Client: My target is a putative periplasmic or secreted lipoprotein from Beggiatoa, possibly a single domain of it: MPPVPALSALEVIRKFQRLGWVIRRQTGSHIMMNKVGHPALLVVPNHPEVARGTLRGLIRVAGLTVEEFIKA

My starting design is an 89-residue minibinder: DNLSPEERAARRALFRLVMARARLILADEVRRVRRRGREEDGAGPTDPGVQRKIRRERREFEESVVELHRHEYGPEAGARAAAFLRALQ

The two are predicted to dock like this:
Amino acid sequence: MPPVPALSALEVIRKFQRLGWVIRRQTGSHIMMNKVGHPALLVVPNHPEVARGTLRGLIRVAGLTVEEFIKA
Amino acid sequence: DNLSPEERAARRALFRLVMARARLILADEVRRVRRRGREEDGAGPTDPGVQRKIRRERREFEESVVELHRHEYGPEAGARAAAFLRALQ
Repeated sequence: MPPVPALSALEVIRKFQRLGWVIRRQTGSHIMMNKVGHPALLVVPNHPEVARGTLRGLIRVAGLTVEEFIKA
Repeated sequence: DNLSPEERAARRALFRLVMARARLILADEVRRVRRRGREEDGAGPTDPGVQRKIRRERREFEESVVELHRHEYGPEAGARAAAFLRALQ
């Protein structure tokens, strides 16, 4: 299993956008995304570096492998 | 709806996962409020100003989660998210 990368919130959001996720709501502390046809919500903390455990959780909620996410 | 029992169970499990992750993210935001209070104001974790900021962050975060579920997935989904957040307090 490849290791989860260290990415900024912006980089995380851009990868999820390329995978079809869309920003629906944003506060100063987090960005919420969903995807048509997938009954889940991603909550991305708006940090300069998203903790790797947090990103792993987002990848799991999105129904992706780490490899699929990295390739996006 | 047309979901099988297995599909409904998977949907419930995914909802619980989503909400558990959201709560962990909120917990991290609360820790960040406390850190800023210490670093910028010399305030301890029980300082009334720090506590007010924590309550505001929690309220805004939880309202955002509930409203997004309600807006995107309907009023029943919003109510489930709200009930979940209340049950964990």

How does it sit?

Consultant: Every structure and binding outcome here is computed, and none is measured. The binder's first helix lays Leu14, Leu17, Val18 and Ile25 across target Ala40, Val61, Val43 and their neighbours, while its Glu29 and Arg32 hydrogen-bond to target His47. On its second helix, Phe61 rests against target His30 and Val43, Leu68 against target Met32 and Leu41, and Tyr73 beside target Asn34.

Client: How would you categorise the binder swaps leucine 24 to arginine and tyrosine 73 to phenylalanine together?

Consultant: Strongly affinity-enhancing, by prediction, so this variant becomes the parent sequence, the baseline for comparison. Binder position 73 trades hydrogen bonds to target Asn34 and the Ala40 backbone for packing against Pro39, Ala40 and Leu41. That loop may prefer a nonpolar ring. Binder position 24 makes no consistent contact before or after, but neither swap can take sole credit.

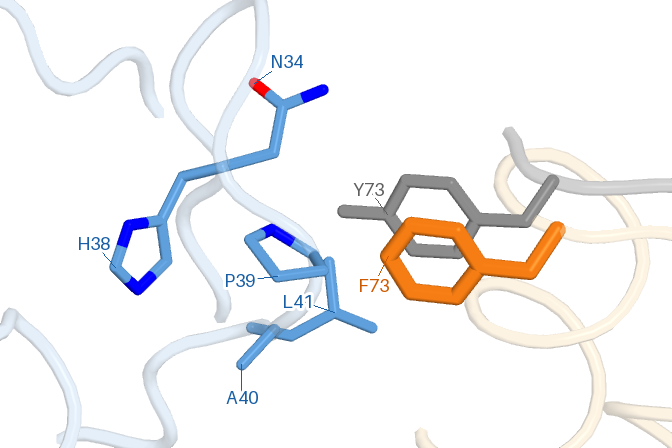
Tyrosine 73 to phenylalanine, with the old side chain gray, the new one orange, and target residues including Asn34, Pro39, Ala40 and Leu41 blue. Only one of the repeated predictions is pictured each time, with dashes for its possible hydrogen bonds; a bond that most other predictions lack is treated as absent in the text.

Client: How do you rate phenylalanine 61 to valine for affinity?

Consultant: Very negative, most likely. The ring's contacts with target His30 and Val43 give way to a complex that cannot be modelled reliably. Valine is probably too small to fill that space.

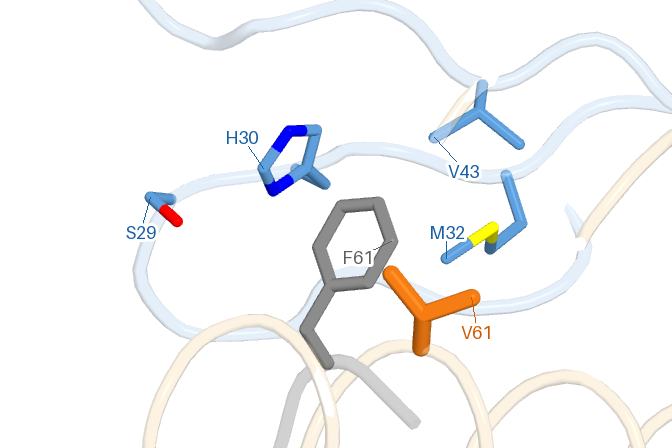
Phenylalanine 61 to valine, near target His30 and Val43.

Client: Would glutamate 72 to histidine hurt how the binder sticks?

Consultant: Yes, it's predicted to hurt. This second-helix position keeps its hydrogen bond to target Asn34, but loses contact with Leu41, and its salt bridge to target Arg24 becomes simple packing. The negative charge seems useful here.

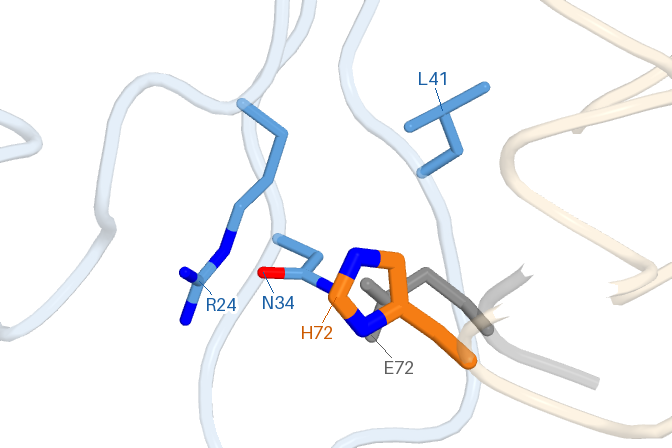
Glutamate 72 to histidine, beside target Arg24, Asn34 and Leu41.

Client: Does leucine 68 to glutamine improve binding, or is it a liability?

Consultant: It's a serious predicted liability. Leucine lies against target Arg24, Arg25, Met32 and Leu41, whereas the variant has no dependable placement. A polar amide presumably suits the greasy methionine and leucine poorly.

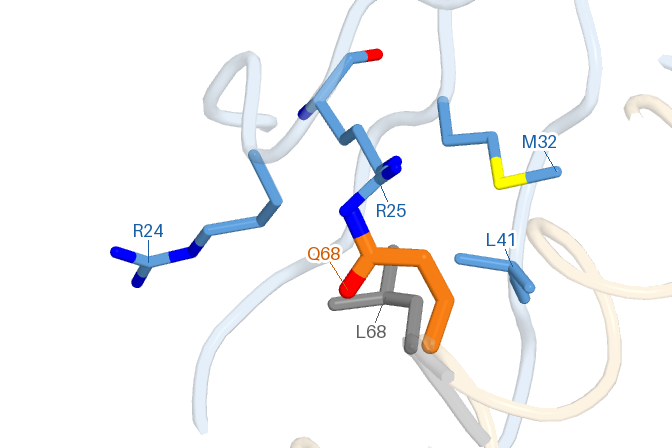
Leucine 68 to glutamine, with target Arg24, Arg25, Met32 and Leu41.

Client: Is leucine 14 to alanine, with arginine 32 to tryptophan, tolerated?

Consultant: No, a large loss of affinity is expected. In the parent sequence, Leu14 touches target Ala40 and Val61, and Arg32 hydrogen-bonds to target His47. With both replaced, the binding arrangement is uncertain. Lost packing, a lost polar contact or tryptophan's bulk could each be responsible.

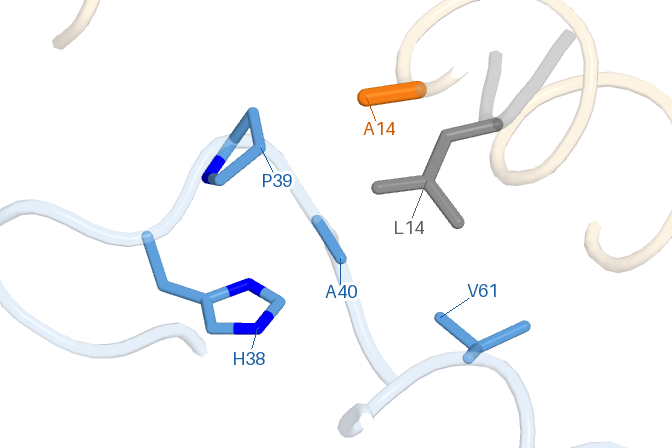
Leucine 14 to alanine, near target Pro39, Ala40 and Val61.

Client: My colleague thinks the arginine 21 to valine variant binds more poorly. Is that true?

Consultant: No, it's predicted to bind more strongly, and becomes the parent sequence. Arginine on the first helix hydrogen-bonds to the target's Gly53 backbone and touches Gly57; valine sits against Gly57 and Leu58. Glycine leaves the target helix's surface open, which plausibly suits a nonpolar neighbour. Binder Arg24 also gains contact with target Thr54.

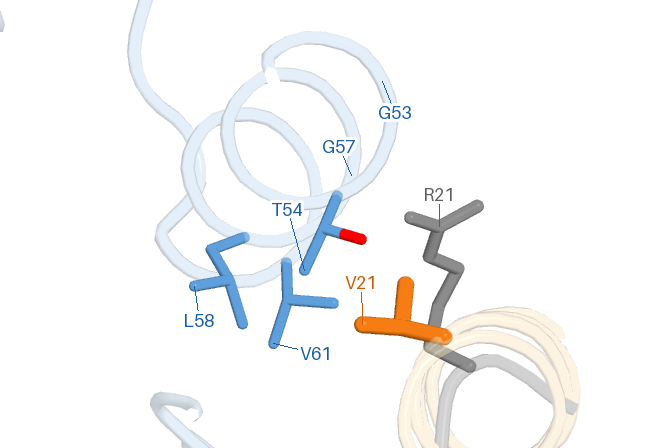
Arginine 21 to valine, facing target Gly53, Gly57 and Leu58.

Client: Which category fits serine 64 to aspartate?

Consultant: Affinity-neutral, as computed. This second-helix position keeps its hydrogen bond to target His30 and adds a salt bridge to Arg25. The cost of stripping water from the charges may cancel the gain. Serine stays.

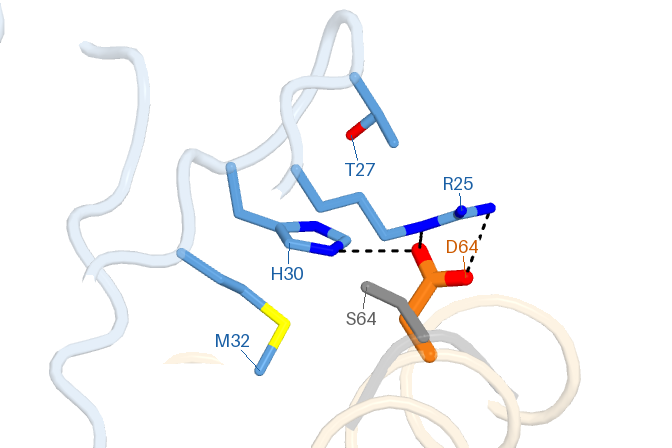
Serine 64 to aspartate, beside target Arg25 and His30.

Client: Is aspartate 28 to lysine, plus phenylalanine 73 to methionine, positive, negative or null?

Consultant: Strongly negative for predicted affinity. Binder position 28 goes from grazing target His47 to touching Ala51. Methionine keeps target Pro39 and Ala40 but misses Leu41, as does binder Glu72 now. Poorer coverage of that loop may matter, though so may the charge reversal.

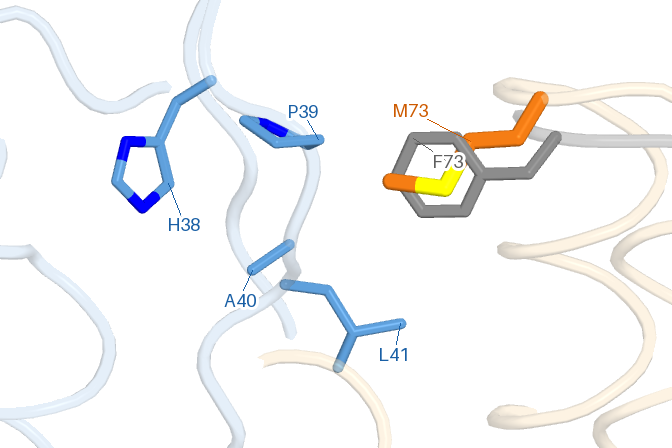
Phenylalanine 73 to methionine, with target Pro39, Ala40 and Leu41.

Client: Would phenylalanine 73 to leucine alone hurt?

Consultant: Yes, it's expected to weaken binding. Leucine retains target Leu41 but gives up Pro39 and Ala40. Being nonpolar is apparently insufficient without the ring's breadth to span the loop.

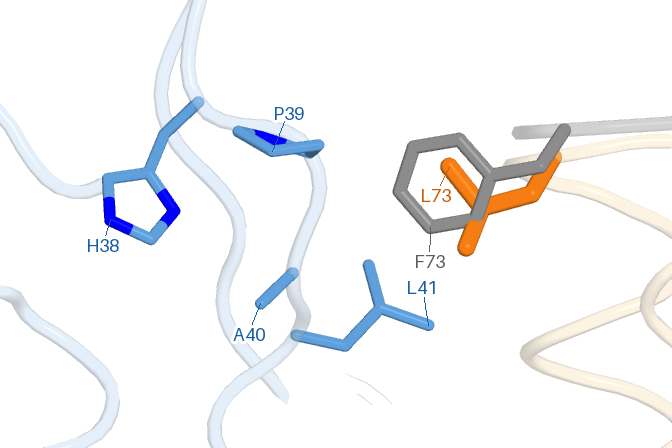
Phenylalanine 73 to leucine, near target Pro39, Ala40 and Leu41.

Client: Is leucine 17 to alanine an improvement or a liability?

Consultant: A liability, as modelled. Leucine reaches target Arg60 and Val61, while alanine only brushes Val61. It is probably too short to bridge the gap between the helices.

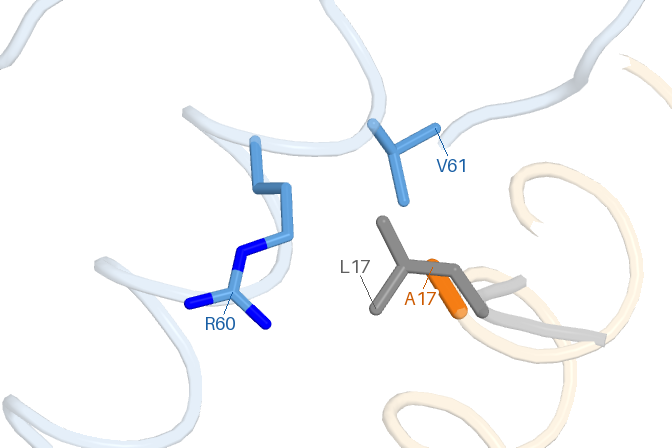
Leucine 17 to alanine, opposite target Arg60 and Val61.

Client: Is leucine 68 to glutamate tolerated without loss of affinity?

Consultant: No, predicted affinity falls sharply. Glutamate turns leucine's contact with target Arg24 into a salt bridge, but still lies against Met32 and Leu41. Burying a charge there probably costs more than the bridge repays, consistent with glutamine's poor showing.

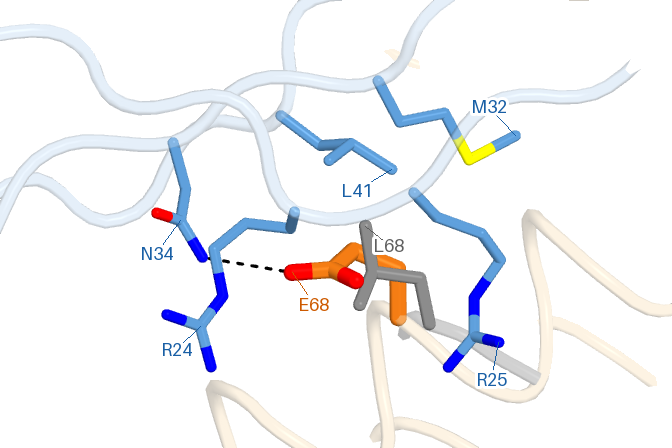
Leucine 68 to glutamate, beside target Arg24, Met32 and Leu41.

Client: My colleague expects weaker binding from valine 21 to leucine with arginine 32 to asparagine. Your opinion?

Consultant: No, computed binding is comparable, and the parent sequence stands. Leucine adds target Thr54 to the Gly57 and Leu58 contacts, while asparagine loses arginine's hydrogen bond to target His47. The effects may offset each other, or both be small.

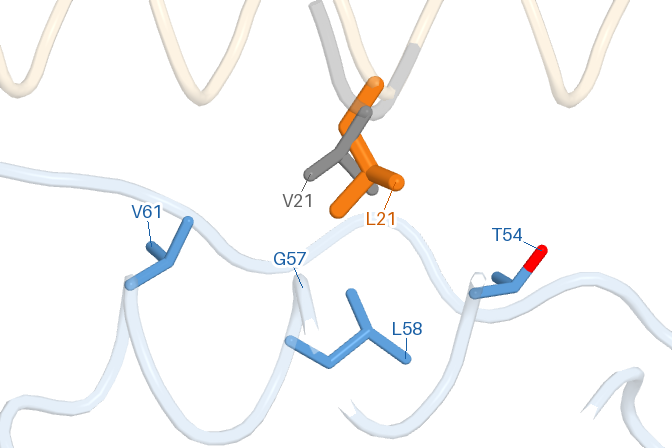
Valine 21 to leucine, facing target Thr54, Gly57 and Leu58.

Client: How would you categorise phenylalanine 61 to glutamine with valine 65 to methionine?

Consultant: Severely affinity-reducing, by prediction. Binder Phe61 normally meets target His30 and Val43, and binder Val65 meets target Met32; the variant finds no convincing fit. Given the valine result at 61, losing the ring is a plausible cause, but methionine's share is unknown.

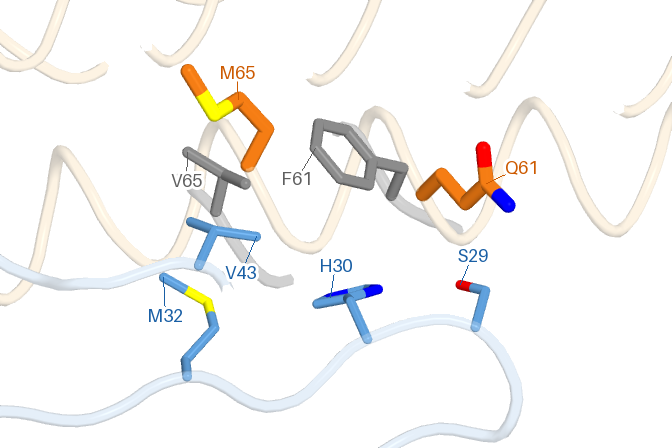
Phenylalanine 61 to glutamine and valine 65 to methionine, laid onto the parent sequence's pose near target His30, Met32 and Val43.

Client: What rating does phenylalanine 73 to histidine get?

Consultant: Very negative for expected affinity. Histidine stays against target Pro39 and hydrogen-bonds to its backbone, but loses Ala40 and Leu41. A smaller, polar ring seems a poor cover for this nonpolar patch.

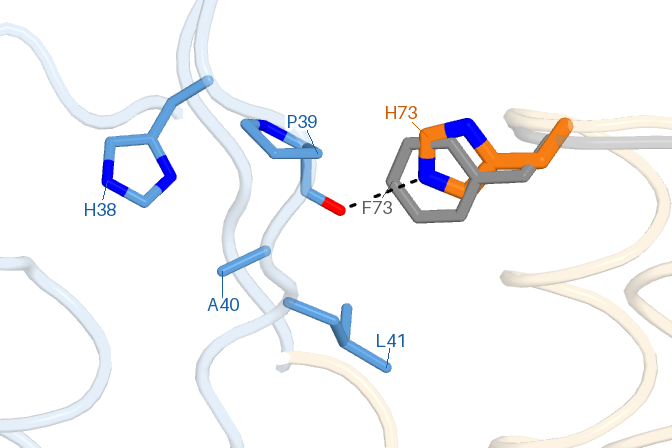
Phenylalanine 73 to histidine, with target Pro39, Ala40 and Leu41.

Client: Would isoleucine 25 to valine hurt?

Consultant: No, it's actually predicted to help, and joins the parent sequence. The shorter first-helix side chain keeps target Val43 and Pro45 while releasing Thr54, and binder Asp28 gains a hydrogen bond to target His47. Less bulk may let the helix settle more comfortably.

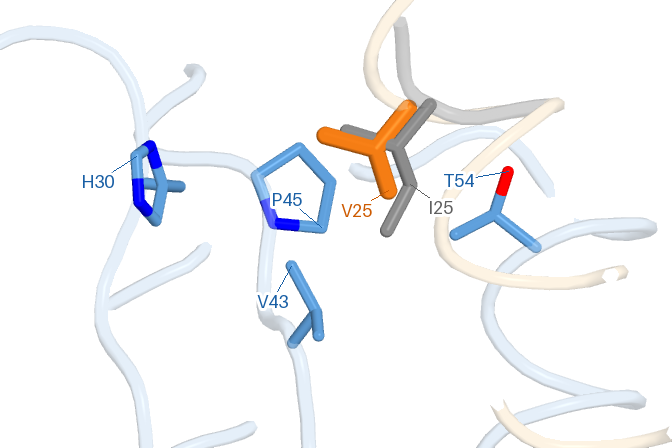
Isoleucine 25 to valine, near target Val43, Pro45 and Thr54.

Client: Does glutamate 67 to threonine improve binding or impair it?

Consultant: Neither; it's neutral as modelled, so glutamate stays. Threonine on the second helix still touches target Arg25 but lacks the salt bridge, suggesting that this charge pair contributes little.

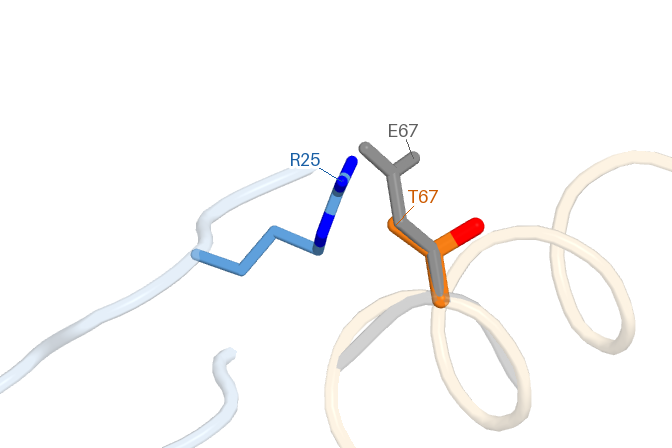
Glutamate 67 to threonine, beside target Arg25.

Client: Is leucine 17 to glutamate tolerated?

Consultant: Yes, with predicted affinity about unchanged, though it isn't carried forward. A salt bridge to target Arg60 replaces packing against Arg60 and Val61. Unlike alanine, both side chains reach that arginine, which may be what counts.

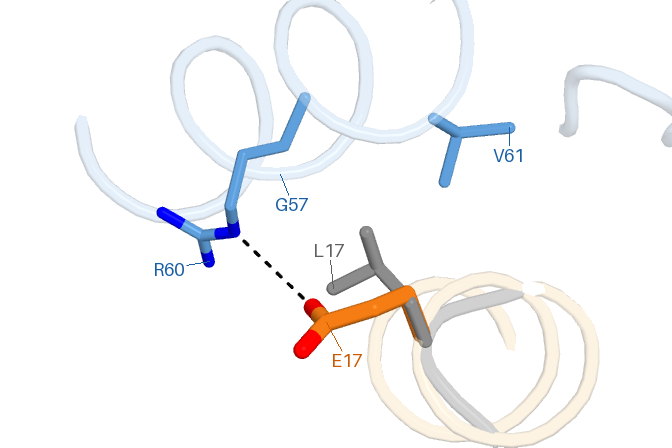
Leucine 17 to glutamate, opposite target Arg60 and Val61.

Client: Does the glutamate 57 to isoleucine variant bind more poorly, as my colleague suspects?

Consultant: No, expected binding is similar, and the parent sequence is retained. This second-helix glutamate only skims target Ser29, and isoleucine makes no lasting contact, so there seems little to lose.

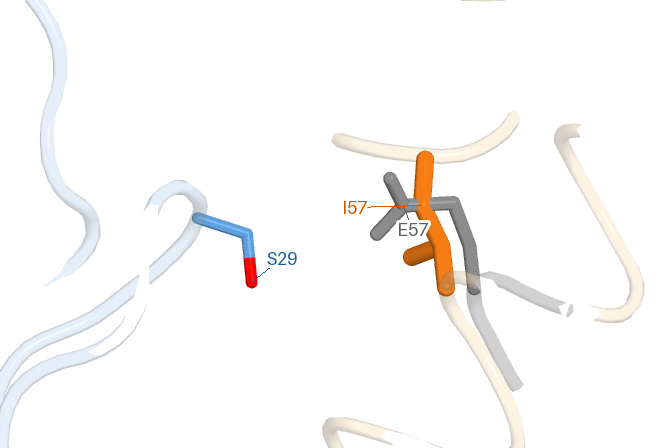
Glutamate 57 to isoleucine, near target Ser29.

Client: Is phenylalanine 61 to tryptophan affinity-enhancing, reducing or neutral?

Consultant: Greatly affinity-reducing, in the prediction. Tryptophan keeps target His30 but loses Val43. The larger ring probably cannot seat itself as phenylalanine does, so shape appears to matter beyond aromatic character.

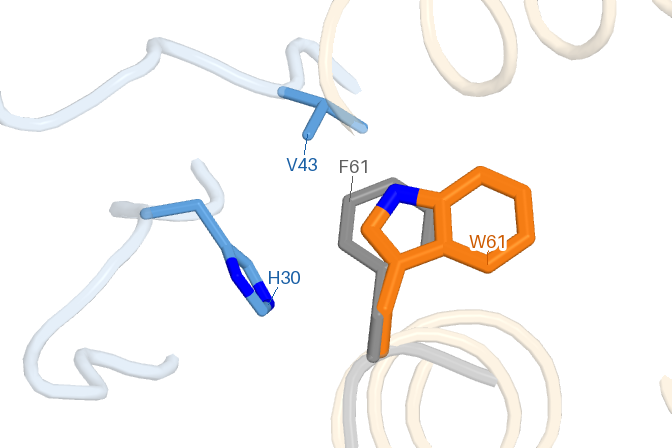
Phenylalanine 61 to tryptophan, with target His30 and Val43.

Client: Which design comes out best overall?

Consultant: The one combining leucine 24 to arginine, tyrosine 73 to phenylalanine, arginine 21 to valine and isoleucine 25 to valine. Its interface is confidently modelled, and its predicted binding is far better than the starting design's. Its sequence is: DNLSPEERAARRALFRLVMAVARRVLADEVRRVRRRGREEDGAGPTDPGVQRKIRRERREFEESVVELHRHEFGPEAGARAAAFLRALQ

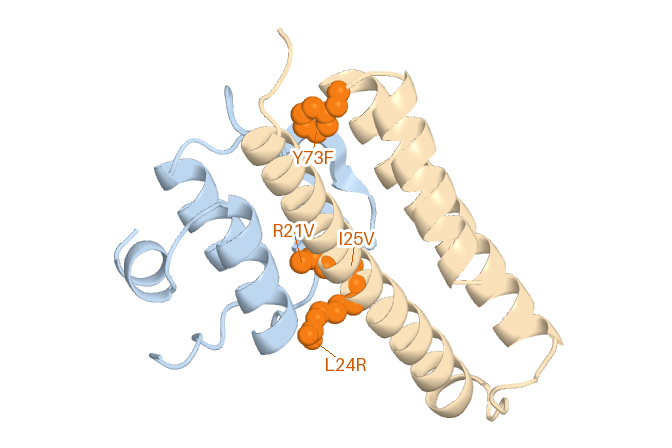
The whole final complex, with the target pale blue, the binder pale orange and side chains that differ from the start as orange spheres.

Client: So what does this target want from a binder?

Consultant: The predictions favor closely fitted nonpolar side chains on the binder's second helix: Phe61 against target His30 and Val43, Leu68 against target Met32 and Leu41, and Phe73 across target Pro39, Ala40 and Leu41. Alongside them, they favor glutamate at binder position 72, paired with target Arg24.

On the binder's first helix, they favor valine over arginine at 21, valine over isoleucine at 25, and a side chain at 17 long enough to reach target Arg60. Binder positions 57, 64 and 67 look more forgiving, and salt bridges to target Arg25 bring no clear predicted benefit.

They argue against shrinking or enlarging the binder's ring at 61, replacing its ring at 73 with leucine or histidine, and putting a polar or charged group at 68, even when that adds a salt bridge.